Changing a nanobody against dTDP-4-dehydrorhamnose 3,5-epimerase

The target is a bacterial dTDP-4-dehydrorhamnose 3,5-epimerase.

Target sequence: MRLVQQAIEGLYLVETEAFSDERGKFYRGFCKREFDKHGVDFEVCQTNVSVNPTCYTLRGFHYQRPPSAEKKIITVVSGRIFHAVIDMRRESETFLQKATFDLSAEVEHGVLVPEGLASAFLTTAADTVVIYHMDGFYDPKRNEGLRYNDLIVTVEWPCQPVLVSERDLNFEDFESSHLGGAEWFQR

Starting nanobody, numbered sequentially along the chain: QVQLVESGGGLVQAGASLRLSCAASGSLSGVRVYQMGWYRQAPGKQRELVAAIYVRNDFLNYADSVKGRFTISRDRAKNMVYLQMNSLKPEDTAVYYCNFLLEEEDKLILSWGQGTQVTVSS

Co-folded model of the target and the binder:
Amino acid sequence: MRLVQQAIEGLYLVETEAFSDERGKFYRGFCKREFDKHGVDFEVCQTNVSVNPTCYTLRGFHYQRPPSAEKKIITVVSGRIFHAVIDMRRESETFLQKATFDLSAEVEHGVLVPEGLASAFLTTAADTVVIYHMDGFYDPKRNEGLRYNDLIVTVEWPCQPVLVSERDLNFEDFESSHLGGAEWFQR
Amino acid sequence: QVQLVESGGGLVQAGASLRLSCAASGSLSGVRVYQMGWYRQAPGKQRELVAAIYVRNDFLNYADSVKGRFTISRDRAKNMVYLQMNSLKPEDTAVYYCNFLLEEEDKLILSWGQGTQVTVSS
């Protein structure tokens, strides 16, 4: 397992090494020892599973504000996603910049998303299953979002989403939301 | 108050070039600019990003539909942002808006120009 630093600070591609034989494949989805070698303090508090029967299902953008900010490891164990993150850290050199990843069960790579990045994905295969390892707990008072097509979201999705939850469609525009207010960006 | 004024729009033939300019006027003292960019809106469509400059690291972001044809640039001394549009296509027809994301008195503000029409005939 290898962590590859991306342009956005704290964002890593998690490269795995799969062993394959006639029964299938085996790989390590998380390794505390490897994370410690890279100086990434990650204690898995929850593992969440997202089951997406419909192709072109979109979830996000989501993140949590301090003090409930969290890191996540996102892995695809069946199917495929187009994964996008946006840097919401106001003091970051890369504030509002995006990164995107094509993730599949065939490649076995994951993404380590640091605190303060908003995360979304669009499924690009039917019956897609995504696993999240989280180092924090869900806090509805600190849960934030951006609509996938907000003007400040510069992500170019590979196609129009077919399925998006009511909640994810109805995030306020960035210009009028708490995300654009000074109160949110004070740490 | 920062005000943005676009210029350089017009009617051109497919394959032609245009250069859009955006002038920022008013006081920029005490104002932090995070992003400078160009958006466009065609009739019956949503406003979309064309190109942006992320000021802190000078990273340039382009919409896929304009990569290789459009170039965003700025002149820091004159507070100007430019969009060089080459090899124009009818689908580039839209109102083009200059946009700055700025911080004023600890508030993040999206500042918009009034827009300039670009029409590309086949």

All structures and outcomes here are computed predictions, and none comes from an assay.

The first round makes L101N+L108I in the binder's CDR3. Leu101 rests against the target's Leu96 and Phe174, and Leu108 against its Arg90, Phe95 and Phe185. Much weaker binding is computed than for the starting design, which remains the parent, the design each round builds on. The variant has no reliable placement on the target. A polar amide may suit the greasy surroundings of position 101 poorly, though the reshaped side chain at 108 could also contribute.

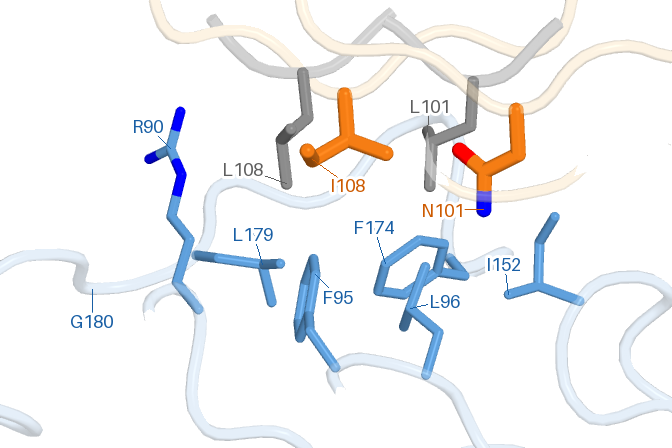
L101N and L108I near the target's Phe95, Leu96 and Phe174, with old side chains gray, new ones orange and target residues blue. Each close-up shows one of several predicted models, with close polar atoms joined by dashes; the discussion ignores those that don't recur across predictions.

Round two makes Y54M+N57S+K107N+L110R. In CDR2, Tyr54 lies on the target's Leu96 and Gln97, and Asn57 hydrogen bonds to that glutamine. In CDR3, Lys107 grazes the target's Arg90 and Ala182, while Leu110 meets its Ile152 and Glu175. Predicted affinity decreases sharply. No dependable complex emerges, but losing a ring at 54 and putting a charge beside the target's Ile152 are both plausible costs.

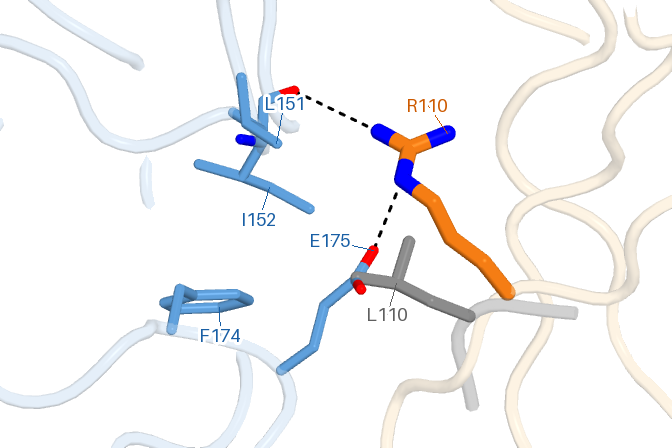
L110R beside the target's Leu151, Ile152, Phe174 and Glu175.

Next comes R56N+L108E. Arg56, in CDR2, hydrogen bonds to the backbone of the target's Arg90, Glu91 and Ser92, lies along Glu91 and Glu93, and forms a salt bridge with Glu91. Leu108 sits by the target's Phe95 and Phe185. The variant is modelled as a severely compromised binder. Its position is uncertain, but asparagine lacks arginine's reach and charge, and a carboxylate probably fits badly among phenylalanines.

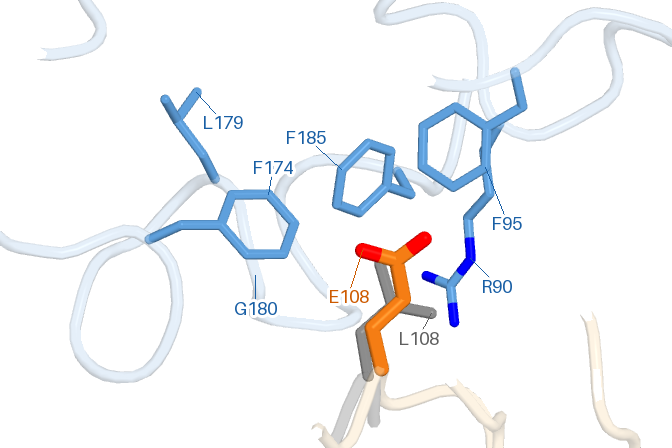
L108E near the target's Arg90, Phe95 and Phe185, with the variant laid onto the parent's pose.

Round four makes Y54L+R56L+F59T+L101Y. Tyr54 and Phe59 both touch the target's Gln97, Arg56 holds its Arg90 to Ser92 loop, and Leu101 meets its Leu96 and Phe174. For this binder, the combination is predicted to hinder binding greatly. Again no trustworthy pose results. A leucine side chain cannot donate hydrogen bonds as Arg56 does, and tyrosine may crowd position 101.

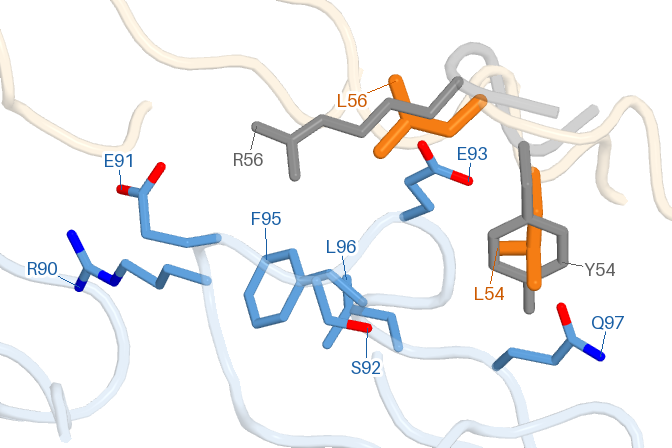
R56L and Y54L against the target's Arg90 to Glu93 loop, Phe95, Leu96 and Gln97.

Round five makes Y54H+F59H+L101M+L108S, replacing the two rings on the target's Gln97 and the two leucines by its Phe95, Leu96 and Phe174. With these introduced, computed affinity falls steeply, and the starting design is still the parent. The complex cannot be placed with confidence. Histidine and serine offer less nonpolar surface than the residues they replace, which may explain part of the loss.

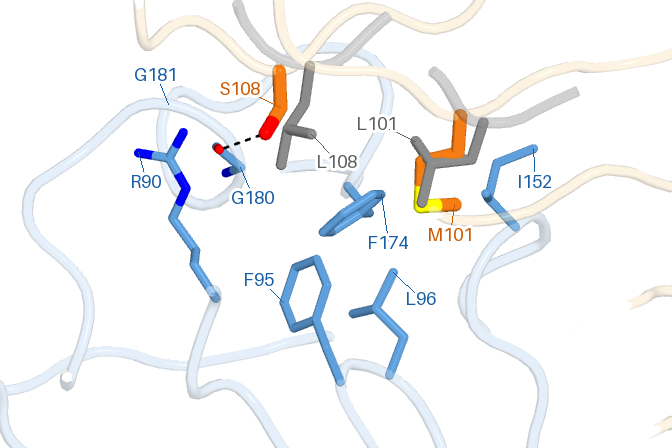
L108S and L101M near the target's Arg90, Phe95, Leu96 and Phe174.

Round six makes Y34F+L110V. Tyr34, in CDR1, contacts the target's Phe95, and Leu110 its Ile152 and Glu175. Tighter binding is computed, and this variant becomes the parent. Phe34 touches the target's Arg90 as well as Phe95, and Val110 keeps leucine's partners, although the binder's Leu108 leaves the target's Phe185. Both changes trim a side chain while preserving nonpolar contact, perhaps allowing a closer fit, but their shares cannot be separated.

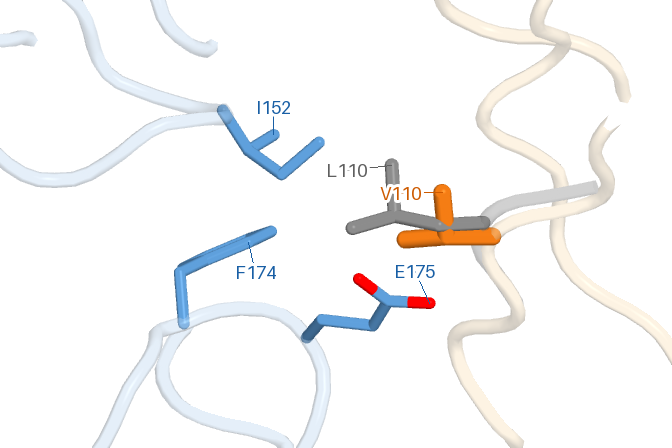
L110V beside the target's Ile152, Phe174 and Glu175.

Round seven makes D58G+I109Y, in CDR2 and CDR3, where neither old residue has a lasting contact with the target. Predicted affinity is about the same, so the parent stays. Neither new residue engages the target, which probably explains the tolerance.

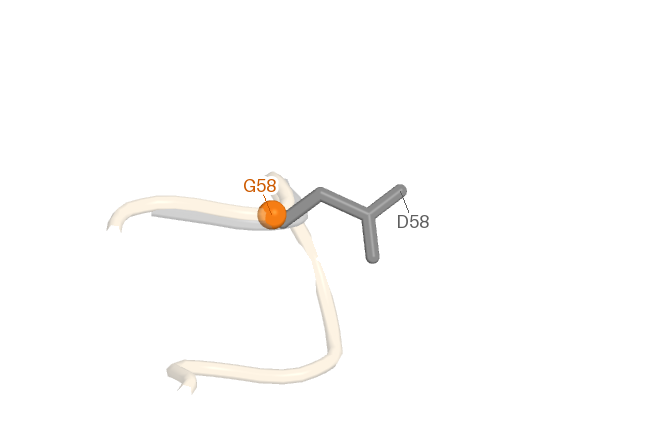
D58G, with no target residue close enough to be drawn.

Round eight makes L101V+I109Y. Leu101 touches the target's Leu96 and Phe174, while Ile109 has no steady partner. The variant is modelled as an improved binder and becomes the parent. Val101 retains both contacts, and the binder's Gln35 now reaches the target's Leu96. Tyr109 stays off the target and brought no gain in the previous round, so the compact valine is the likelier cause.

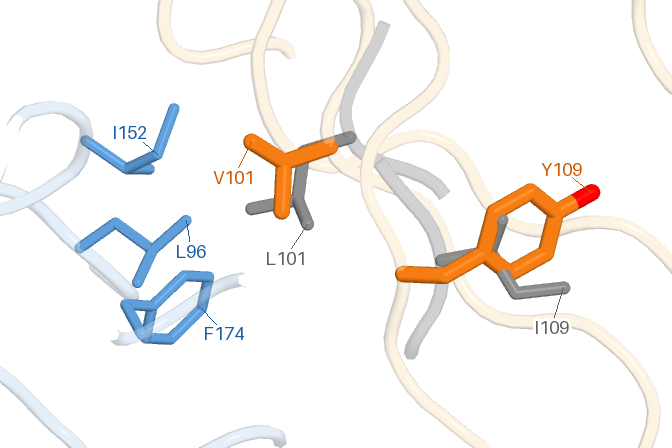
L101V and I109Y, with the target's Leu96, Ile152 and Phe174.

Round nine makes Y54V+V101L, altering the ring on the target's Leu96 and Gln97 and the valine on its Leu96 and Phe174. The pair is predicted to hinder binding severely and is dropped. Val54 only brushes the target's Phe95 and Leu96, and Leu101 keeps Phe174 alone. The binder's Gln35 trades the target's Leu96 for a hydrogen bond to the Ile152 backbone, and Arg56 loses its bond to the Arg90 backbone. Uncovering the target's Leu96 from several sides probably accounts for much of the damage.

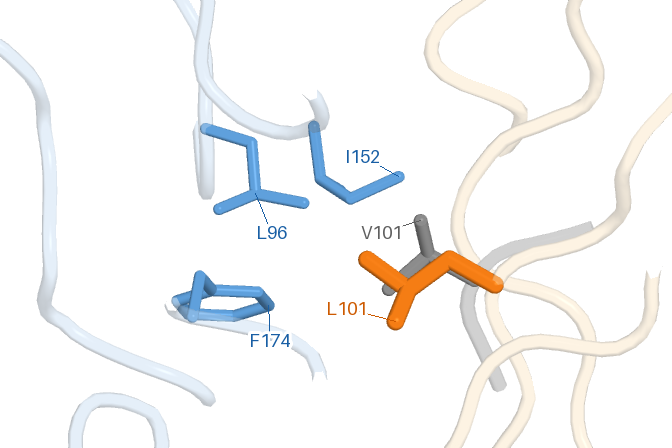
V101L near the target's Leu96, Ile152 and Phe174.

Round ten makes Y54F+R56Q+E103N+D106E. Tyr54 covers the target's Leu96 and Gln97, and Arg56 grips its Arg90 to Glu93 loop. In CDR3, Glu103 and Asp106 form salt bridges with the target's Arg90, which Asp106 also engages through a backbone hydrogen bond. With these introduced, computed affinity falls, and the parent stays. Phe54 keeps tyrosine's partners, but Gln56 holds only the target's Ser92 backbone and Glu93. Asn103 and Glu106 hydrogen bond to the target's Arg90 without salt bridges. The thinner polar network around this loop is a likely cause.

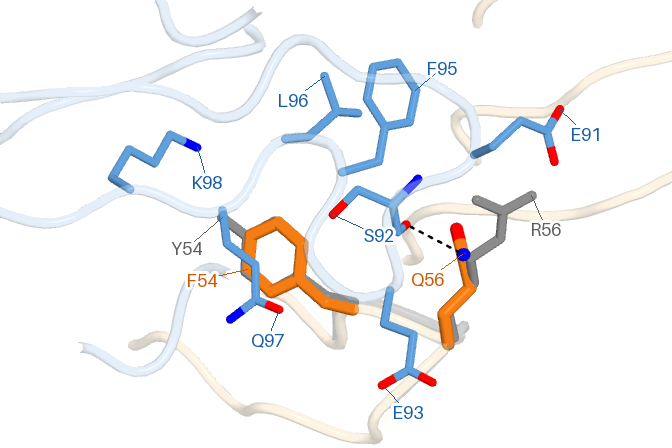
R56Q and Y54F beside the target's Glu91, Ser92, Glu93, Leu96 and Gln97.

Round eleven makes Q35K+V55P+F59N+L102Y. Gln35, in CDR1, touches the target's Leu96 and Phe59 its Gln97, whereas Val55 and Leu102 make no steady contact. Tighter binding is computed, and all four changes pass into the new parent. Lys35 hydrogen bonds to the target's Ile152 backbone and Asn59 to its Gln97, while Pro55 and Tyr102 stay clear. Arg56 leaves the target's Glu93, and Val101 its Phe174. The new hydrogen bonds may outweigh those losses, and proline may stiffen CDR2, but no change is isolated.

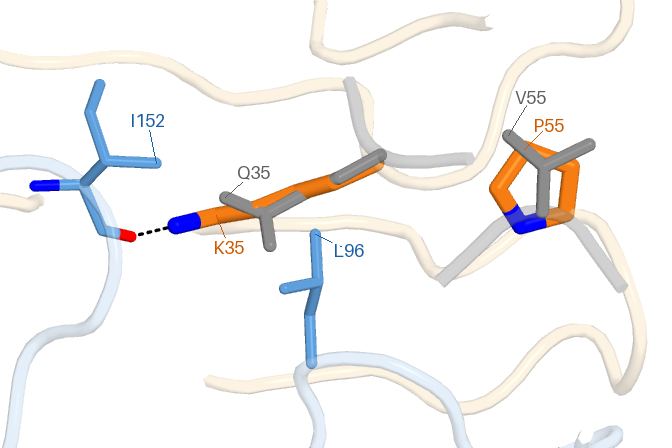
Q35K and V55P, with the target's Leu96 and Ile152.

Round twelve makes Y54Q+E103Q. Tyr54 lies on the target's Leu96 and Gln97, and Glu103 now sits near the like charge of its Glu91. Predicted affinity decreases, and the variant is set aside. Gln54 keeps only the target's Gln97, and Gln103 scarcely reaches its Arg90. Arg56 gives up backbone bonds to the target's Arg90 and Glu91 and gains a salt bridge with Glu93, while Asn59 loses its hydrogen bond. Any relief of repulsion seems too small to offset the disturbance of CDR2.

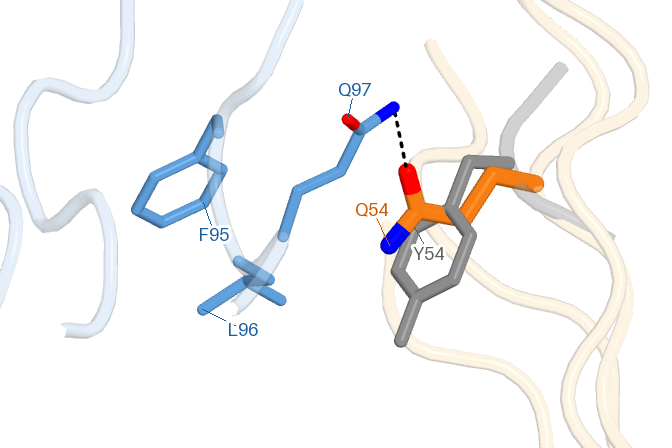
Y54Q beside the target's Phe95, Leu96 and Gln97.

Round thirteen makes F34V+Y54S, replacing the ring on the target's Arg90 and Phe95 and the ring on its Leu96 and Gln97. The variant is modelled as a poorer binder and is not kept. Val34 touches the target's Phe95 and Leu96, and Ser54 hydrogen bonds to its Gln97. However, Val101 loses the target's Leu96, Val110 its Ile152, and Arg56 its Glu91 backbone. Small side chains apparently cannot support the interface as the two rings do.

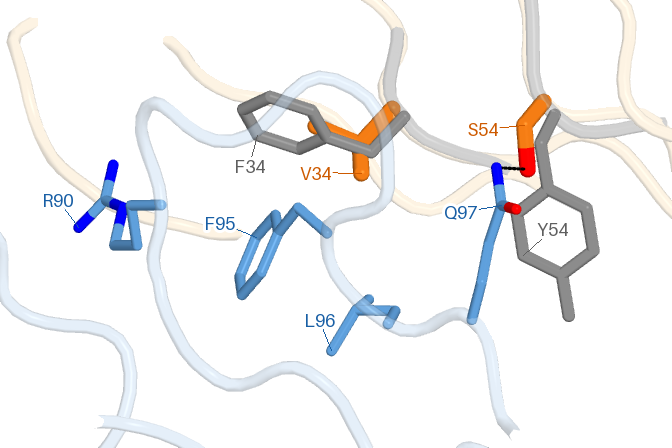
F34V and Y54S against the target's Arg90, Phe95, Leu96 and Gln97.

Round fourteen makes R32K+D106E+L108Y+V110T. Arg32, in CDR1, forms a salt bridge with the target's Glu91, and Asp106 has a backbone hydrogen bond with its Arg90. Leu108 meets the target's Phe95 and Phe174, and Val110 its Ile152 and Glu175. The set is predicted to hinder binding, so the parent stands. Lys32 and Glu106 both disengage. Tyr108 leaves leucine's partners to touch the target's Phe185 and hydrogen bond to its Arg90 and Gly180 backbone, and Thr110 adds a bond to its Glu175. These gains seemingly fail to repay the lost salt bridge and nonpolar contacts.

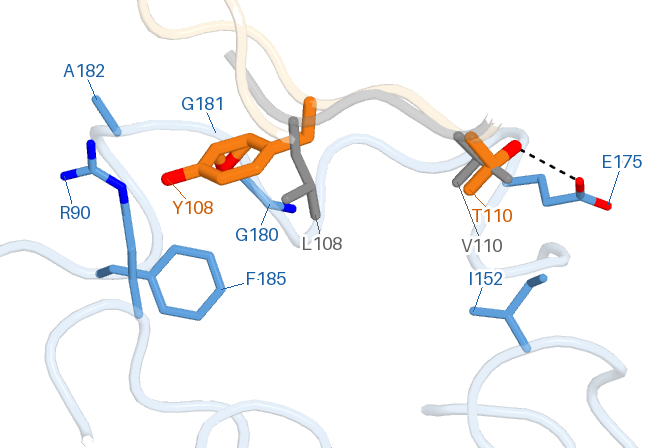
L108Y and V110T near the target's Arg90, Ile152, Glu175, Gly180 and Phe185.

Round fifteen makes Y54K+D106Y. Tyr54 covers the target's Leu96 and Gln97, and Asp106 engages its Arg90 through a backbone hydrogen bond. With these introduced, computed affinity falls. Both new residues keep those contacts, but Arg56 loses the target's Glu91 backbone and Asn59 its Gln97. A flexible lysine may brace its neighbours less well than a ring, and removing an acid near the target's Arg90 could also cost.

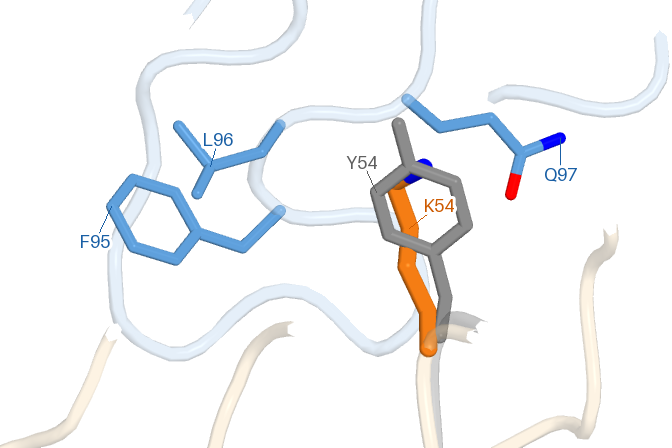
Y54K beside the target's Phe95, Leu96 and Gln97.

The best design overall is the parent from round eleven, carrying Y34F+Q35K+V55P+F59N+L101V+L102Y+I109Y+L110V. It is predicted to bind far better than the start, with a confidently modelled interface.

Final sequence: QVQLVESGGGLVQAGASLRLSCAASGSLSGVRVFKMGWYRQAPGKQRELVAAIYPRNDNLNYADSVKGRFTISRDRAKNMVYLQMNSLKPEDTAVYYCNFVYEEEDKLYVSWGQGTQVTVSS

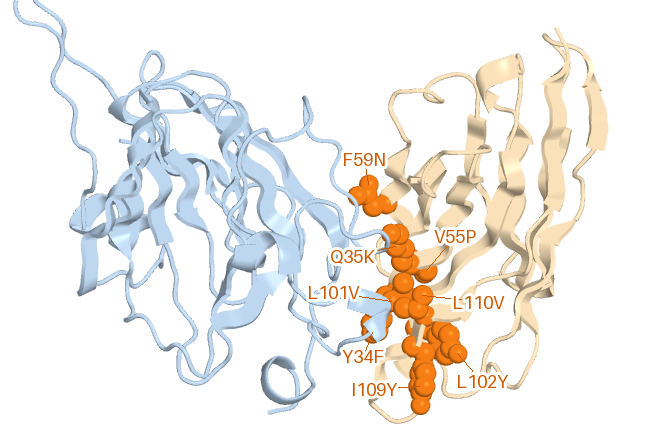
The whole final complex, with the target pale blue, the binder pale orange and side chains that differ from the start as orange spheres.

The predictions favor nonpolar cover for the target's Phe95, Leu96, Ile152 and Phe174, supplied by rings at binder positions 34 and 54, compact valines at 101 and 110, and leucine at 108. Around the target's Arg90 to Ser92 loop, they favor keeping the binder's Arg32, Arg56 and Asp106. They also favor hydrogen bonding side chains, with Asn57 and Asn59 facing the target's Gln97 and Lys35 reaching its Ile152 backbone. The framework's Tyr39, Arg47 and Trp112 meet the target's Leu151, and Leu49 and Asp64 meet its Thr154 and Glu156 respectively, but these positions were never varied.

The predictions argue against replacing the binder's Tyr54, Arg56 or Leu108, since every variant that does so fares worse, though always in company with other changes. They also discourage trading nonpolar cover or a salt bridge for extra hydrogen bonds.